The target was a DUF924 domain-containing protein from Alphaproteobacteria, possibly one domain of a longer chain. Its site was a mostly helical surface with nonpolar side chains bordered by charged ones.

Target sequence: MQATPDTVLDFWFDPAHEPLWFVRDDTFDAAIEERFRSVFEAAARGDLDHWQATPRGALALVIVLDQFSRNLLRGDPATFAQDEKARAIADAALGGGDDERLETATERRFLYMPFMHSERLDDQARCVALFMARGEDQKSLESAIRHRDIIARFGRFPHRNAVLGRTSTPAEAEFLTEPGSSF

Starting 65-residue minibinder: SKDEEFVEKVYKFMEKNGLEEEVREFRKLFSKEKQVEMVIVLKNNGFSLKAIAAVLKEIVEIKKR

In silico complex, binder last:
Amino acid sequence: MQATPDTVLDFWFDPAHEPLWFVRDDTFDAAIEERFRSVFEAAARGDLDHWQATPRGALALVIVLDQFSRNLLRGDPATFAQDEKARAIADAALGGGDDERLETATERRFLYMPFMHSERLDDQARCVALFMARGEDQKSLESAIRHRDIIARFGRFPHRNAVLGRTSTPAEAEFLTEPGSSF
Amino acid sequence: SKDEEFVEKVYKFMEKNGLEEEVREFRKLFSKEKQVEMVIVLKNNGFSLKAIAAVLKEIVEIKKR
């Protein structure tokens, strides 16, 4: 089946899938593998960069690179390999006002998500600012603040250390024993 | 109020650190009530003056787009 931006967005925003966005679900991951593995690989190669010509296309490309990567590559360092590209696409879309042309706060949330996934403190500050300035819901703002706080404390996400082969500092190791340290 | 006093403390910190234009723009973009709400949410979540300034600078940059 040939994928389009609408193919990606219809799948992701199907109400049946909303409960699955932020949890591990092997069936959901398998569905993404079956339908979208080739789309992810094409996006990573730059073959879908033309999707950026529309706000929905930019959003779809961000979801493929930022969200599907996490469903397809769990436990693999490659999970994070497209994060910088997703941020660049999101940044360009914001510069063109594309977020204002999306229909829902939930769509905008996923356009902003690449900044929340960044290990750079200035990207984290931008993510908090986006949810504050665009009038996003309180849960999204709380999540952005939690992500920012981790980067402010450690300069990186300690829960990624094992996958990335990074040795945790004693402070990071203690943090990793706390509830909510991985998300 | 104490909250308004803290907001002014943030603005003075920003002005001292070369962000006076950003303070001016932020004050134009939002009502006084909204300015207080945004800053105090950050304060209550443990953001330092420097961290609050960084967020406000980004908000101004976002709104200029």
């Amino acid at each position: 089946m040939q994928a389009t931006p609408d193919t990606v967005l219809d799948f992701w925003f199907d109400p049946a899938h909303e409960p699955l966005w932020f949890v591990r679900d092997d069936t959901f991951d398998a569905a993404i593998e079956e339908r979208f593995r080739s789309v992810f690989e094409a996006a990573a190669r730059g073959d879908l960069d033309h999707w950026q010509a529309t706000p929905r296309g930019a959003l779809a490309l961000v979801i493929v690179l930022d969200q599907f990567s996490r469903n397809l590559l769990r436990g693999d360092p490659a999970t994070f390999a497209q994060d910088e590209k997703a941020r660049a696409i999101a940044d360009a879309a914001l510069g063109g006002g594309d977020d204002e042309r999306l229909e829902t706060a939930t769509e905008r949330r996923f356009l902003y998500m690449p900044f929340m996934h960044s290990e750079r403190l200035d990207d984290q500050a931008r993510c908090v600012a986006l949810f504050m300035a665009r009038g996003e819901d309180q849960k999204s703002l709380e999540s952005a603040i939690r992500h920012r706080d981790i980067i402010a404390r450690f300069g990186r996400f300690p829960h990624r250390n094992a996958v990335l082969g990074r040795t945790s500092t004693p402070a990071e190791a203690e943090f990793l024993t706390e509830p909510g340290s991985s998300f | 109020s104490k909250d308004e006093e803290f907001v002014e403390k943030v603005y003075k910190f920003m002005e001292k650190n070369g962000l006076e234009e950003e303070v001016r723009e932020f004050r134009k973009l939002f009502s006084k009530e909204k300015q207080v709400e945004m800053v105090i949410v950050l304060k209550n979540n443990g953001f330092s003056l420097k961290a609050i300034a960084a967020v406000l600078k980004e908000i101004v940059e976002i709104k200029k787009r």

The starting binder laid its third and fourth helices, and the loop between them, across the target from Ala125 to Arg148. All structures and binding effects here were computed, not measured. Each step mutated the parent, meaning the best binder so far, and was compared with it.

In step 1, F47W was predicted to strengthen binding greatly. The binder's loop residue Phe47 had rested on target Ile145 and Arg148. Trp47 kept both, reached target Val128 and hydrogen-bonded to target Asp149. The indole probably suited this spot because it offered a broader surface and an NH donor, which phenylalanine lacks. This became the parent.

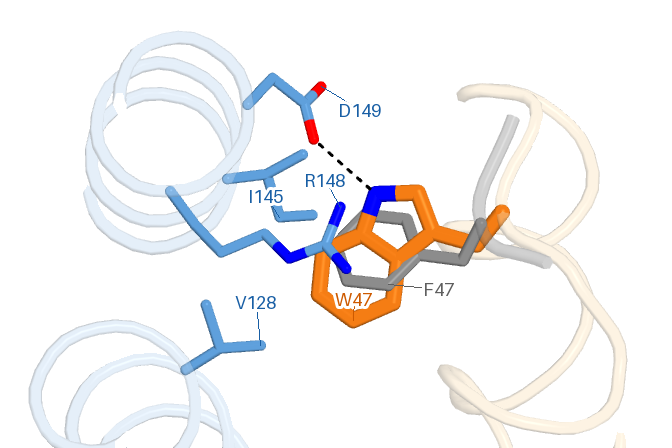
F47W beside target Val128, Ile145, Arg148 and Asp149, with the old side chain gray, the new one orange and target residues blue. In every panel, a dashed line is a polar contact in that particular model; the text follows the consensus of the predictions, so the two can differ.

Carrying I59F in step 2, the binder was probably much weaker than the parent. Ile59, on helix 4, had sat against target Ala129, Met132 and Ala133. The mutant could not be placed reliably, so its contacts were unknown, but a rigid ring may have been too bulky for such a close approach. Ile59 stayed.

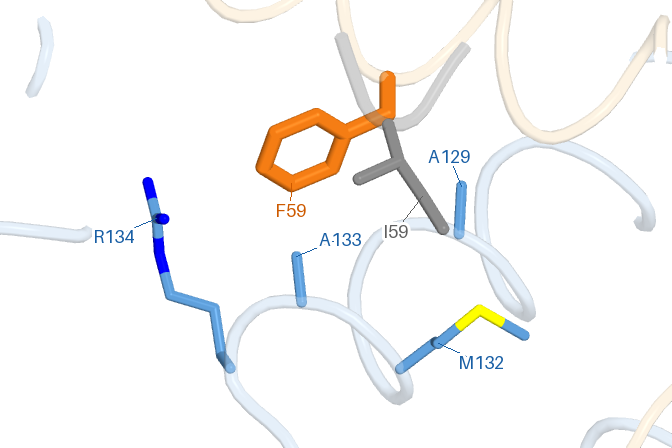
I59F with target Ala129, Met132, Ala133 and Arg134.

Step 3, M38T/N45R/K63L, was classed as neutral for predicted affinity. On helix 3, Thr38 still touched target Met132, while Arg45 kept target Ile145 and added a salt bridge to target Asp149. On helix 4, Leu63 removed a positive charge near target Arg134 and met target Ala133. However, binder Trp47 lost Ile145, and binder Glu58 lost its salt bridge to target Arg126. Gains and losses may have cancelled, and the parent was kept.

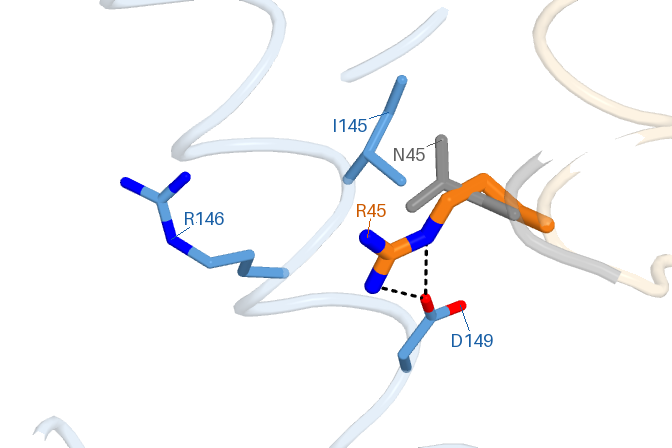
N45R with target Ile145, Arg146 and Asp149.

In step 4, V41A/I62L/R65F was predicted to weaken binding sharply. Val41 on helix 3 had grazed target Met132, Leu141 and Ile145, whereas Ala41 grazed only Met132. Leu62 on helix 4 kept target Ala129 and Leu130 and added a backbone hydrogen bond with target Arg134. At the binder's tip, Phe65 removed a like charge near target Arg126 but only brushed target Gly95 and Glu100, probably leaving its ring exposed. No one mutation could be blamed, and all were dropped.

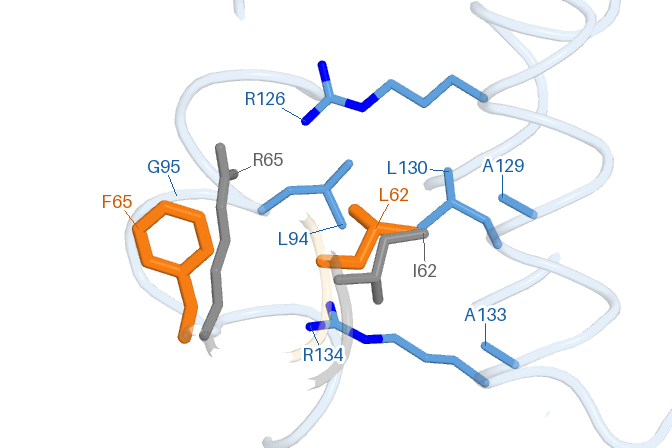
I62L and R65F with target Leu94, Gly95, Arg126, Ala129, Leu130, Ala133 and Arg134.

With L42I/N45L/E58R in step 5, the binder was likely far weaker than the parent. On helix 3, Ile42 held target Met132 but lost the Ile145 contact that Leu42 had made, while Leu45 touched Ile145 as Asn45 had. On helix 4, Arg58 lost target Ala129 and replaced the salt bridge to target Arg126 with two neighboring positive charges. That repulsion was a plausible contributor, though it was not tested alone. Binder Arg65 gained a salt bridge to target Glu100, but the set was discarded.

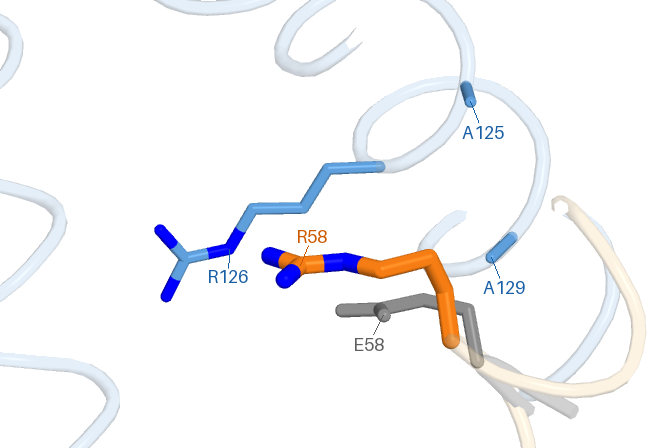
E58R with target Ala125, Arg126 and Ala129.

Step 6, M38L, came out about neutral in predicted affinity. Leucine, similarly nonpolar, lay against target Met132 as methionine had, although binder Trp47 lost target Ile145. Met38 was retained.

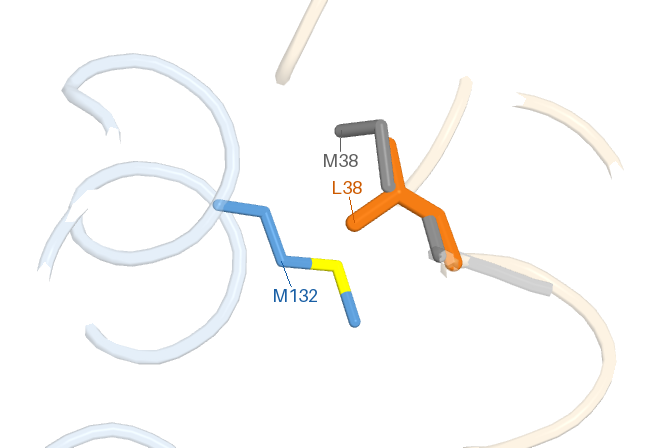
M38L with target Met132.

In step 7, A51R was predicted to weaken binding substantially. Ala51 on helix 4 had only skimmed target Arg148, and Arg51 put a like charge beside it. Binder Glu58 also lost its packing and salt bridge with target Arg126. Repulsion probably disturbed how the helix sat, and the mutation was dropped.

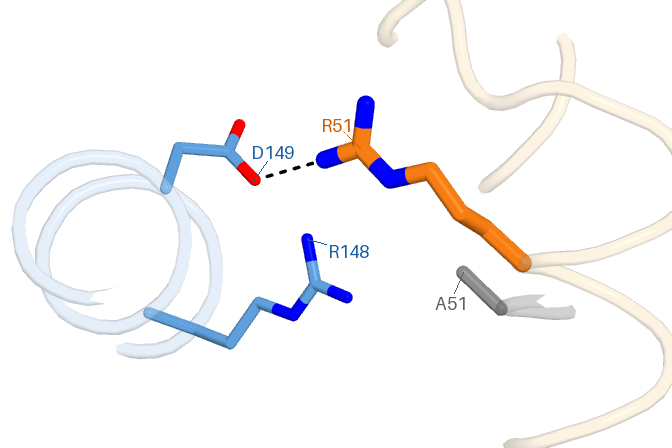
A51R with target Arg148 and Asp149.

Carrying W47Y/V55L/K63R in step 8, the binder was probably much weaker than the parent. Tyr47 kept only target Arg148, giving up Val128, Ile145 and the hydrogen bond to Asp149. On helix 4, Leu55 added target Val128 to its Ala129 contact. Arg63 touched target Ala133 and hydrogen-bonded to its backbone, but remained a positive charge near target Arg134. Binder Glu58 lost its salt bridge too. Losing the indole seemed the likeliest cause, though three residues had changed. The parent stood.

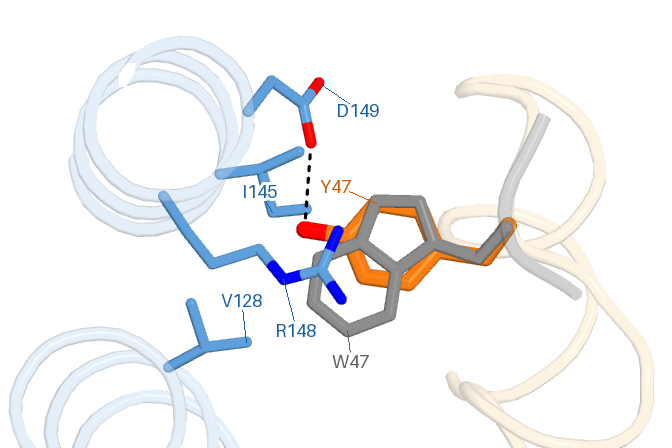
W47Y with target Val128, Ile145, Arg148 and Asp149.

Step 9, F30V, was classed as affinity-enhancing in the predictions. Neither residue at this loop position made lasting contact with the target. Elsewhere, binder Val41 settled onto target Met132 and binder Val55 onto target Val128, while binder Glu58 lost its salt bridge. The smaller side chain may have let the helices shift, but direct contacts did not explain the gain. This became the parent.

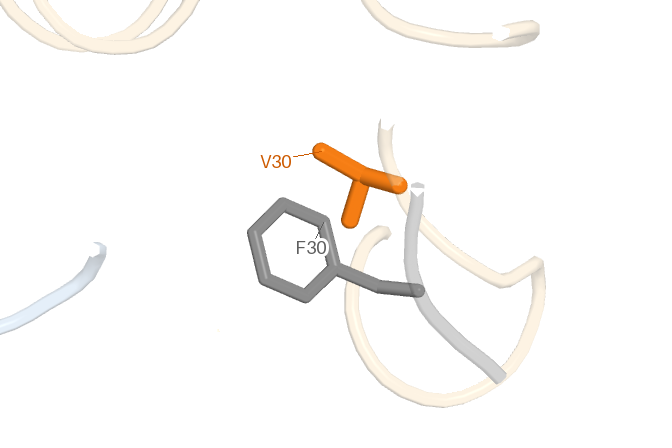
F30V, with no target residue close enough to be drawn.

In step 10, M38L, now on the Val30 parent, was predicted to weaken binding greatly. Leu38 again touched target Met132, but binder Val41, Val55 and Glu58 lost target Met132, Ala125 and Arg126, respectively. Binder Lys63 gained packing and a hydrogen bond at target Ala133. Since the same swap had been neutral earlier, its effect apparently depended on the surrounding packing. Met38 stayed.

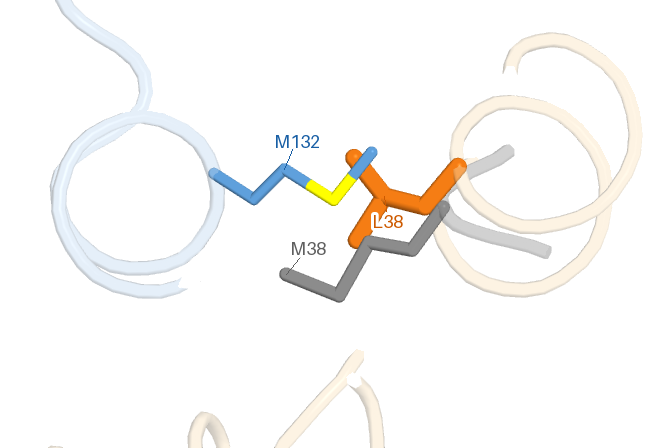
M38L in the Val30 background, with target Met132.

With I62E in step 11, the binder was likely far weaker than the parent. Ile62 had covered target Ala129, Leu130 and Ala133. Glu62 formed a salt bridge to target Arg126 but kept only Leu130 of that patch. An ion pair was probably poor compensation for lost nonpolar packing, and the mutation was rejected.

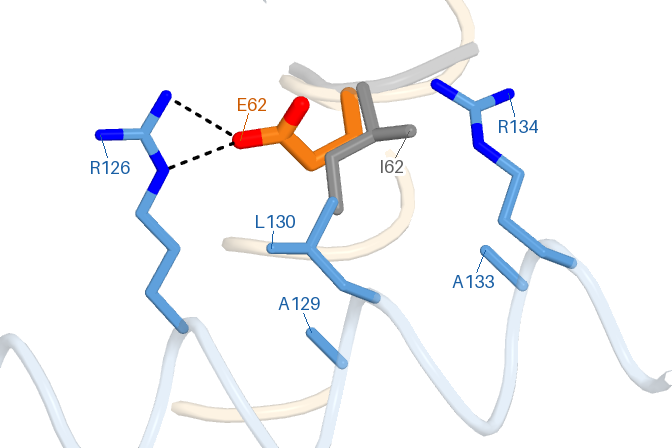
I62E with target Arg126, Ala129, Leu130, Ala133 and Arg134.

Step 12, V41T/A51P/E61K, was classed as enhancing predicted affinity. Thr41, shaped much like valine, kept target Met132. Pro51 packed against target Arg148, which alanine had only skimmed, without bringing a charge. Position 61 on helix 4 had no consistent target contact before or after. Binder Arg65 also gained a hydrogen bond to the backbone of target Leu94 and a salt bridge to target Asp99. The credit could not be divided, and all three mutations entered the parent.

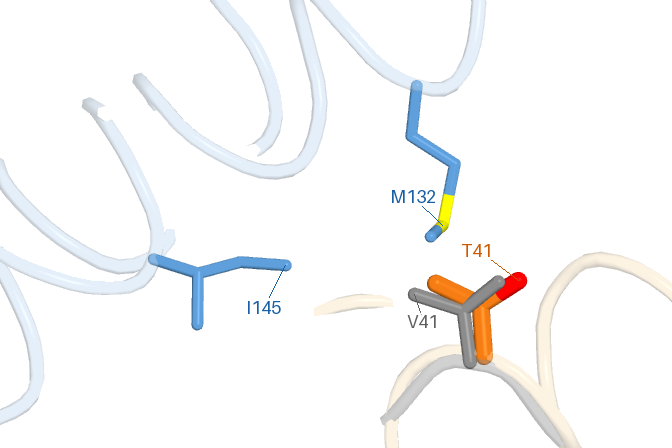
V41T with target Met132 and Ile145.

In step 13, W47H/V55E/R65W was predicted to weaken binding severely. Trp47 had spanned target Val128 to Asp149, Val55 had touched target Ala125, Val128 and Ala129, and Arg65 had paired with target Asp99 and Glu100. No dependable bound arrangement emerged for the mutant. Shrinking the ring, putting a charge on a nonpolar patch and removing the salt bridges could each have hurt. None was kept.

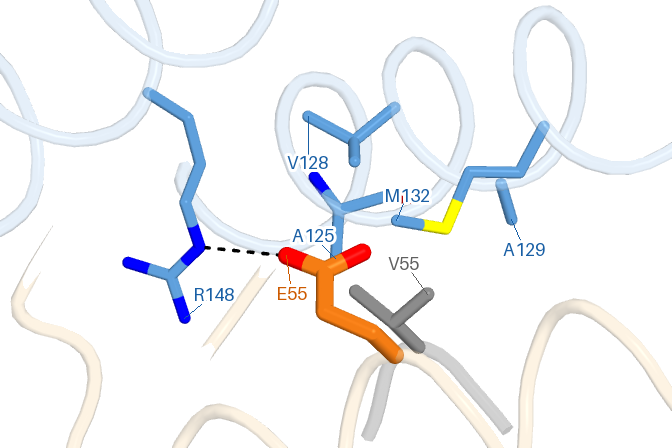
V55E with target Ala125, Val128, Ala129, Met132 and Arg148.

Carrying W47E/P51Y/E58D in step 14, the binder was probably much weaker than the parent. Glu47 formed a salt bridge to target Arg148, but lost target Val128 and Ile145 and sat near the like-charged target Asp149. Tyr51 touched Arg148 as proline had. The shorter Asp58 hardly reached target Arg126 and Ala129, and binder Leu42 lost Ile145. Reduced packing likely outweighed the new ion pair, and the set was dropped.

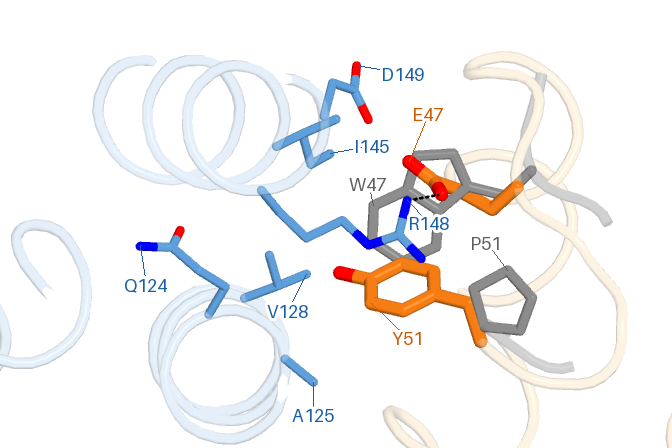
W47E and P51Y with target Gln124, Ala125, Val128, Ile145, Arg148 and Asp149.

Step 15, I62L, was classed as reducing predicted affinity, though less severely than I62E. Leu62 kept target Ala129 and Leu130 and gained a backbone hydrogen bond with target Arg134, but lost target Ala133. Binder Arg65 also came close to the like-charged Arg134. Isoleucine's branching probably fitted this patch better, so it stayed.

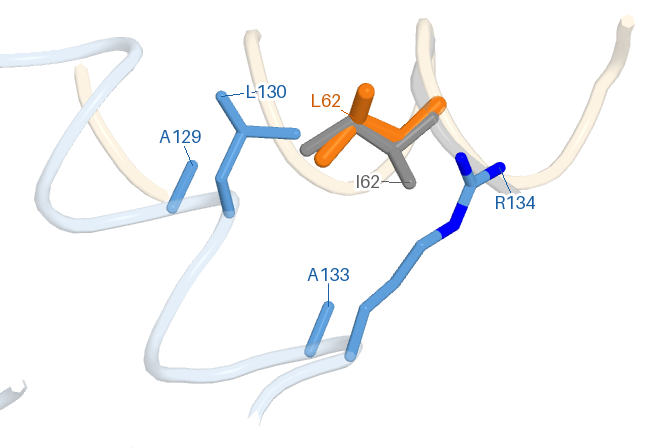
I62L with target Ala129, Leu130, Ala133 and Arg134.

The best design was therefore the one from step 12, carrying F30V/V41T/F47W/A51P/E61K. It had a confidently modelled interface and was predicted to bind far better than the start.

Final sequence: SKDEEFVEKVYKFMEKNGLEEEVREFRKLVSKEKQVEMVITLKNNGWSLKPIAAVLKEIVKIKKR

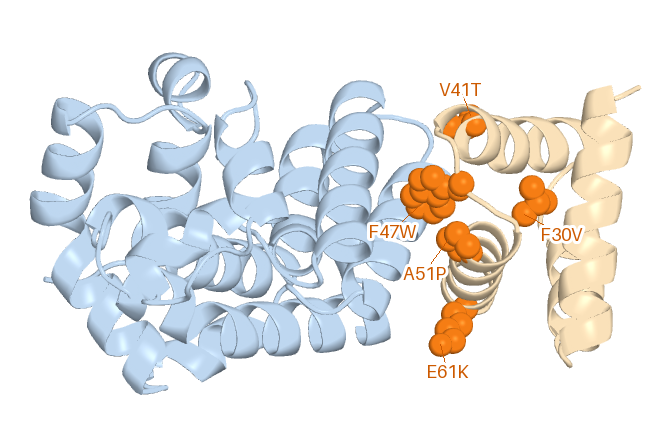
The final complex, with the target pale blue, the binder pale orange and side chains that differ from the start as orange spheres.

For this target, the predictions favored tryptophan at binder position 47, covering target Val128, Ile145 and Arg148 while hydrogen-bonding to Asp149. They favored aliphatic residues along helix 4, with Val55, Ile59 and Ile62 over the target's Ala125 to Ala133 stretch, and isoleucine specifically at 59 and 62. On helix 3, Met38, Thr41 and Leu42 covered target Met132, with Leu42 and Asn45 on Ile145. At the edges, the best design placed binder Pro51 against target Arg148, Glu58 against Arg126, and Arg65 against Asp99 and Glu100, although these were never tested singly. Away from the interface, binder position 30 did better with valine than phenylalanine. The predictions disfavored a ring at binder position 59, positive charges facing target Arg148 or Arg126, and trading nonpolar packing for a salt bridge.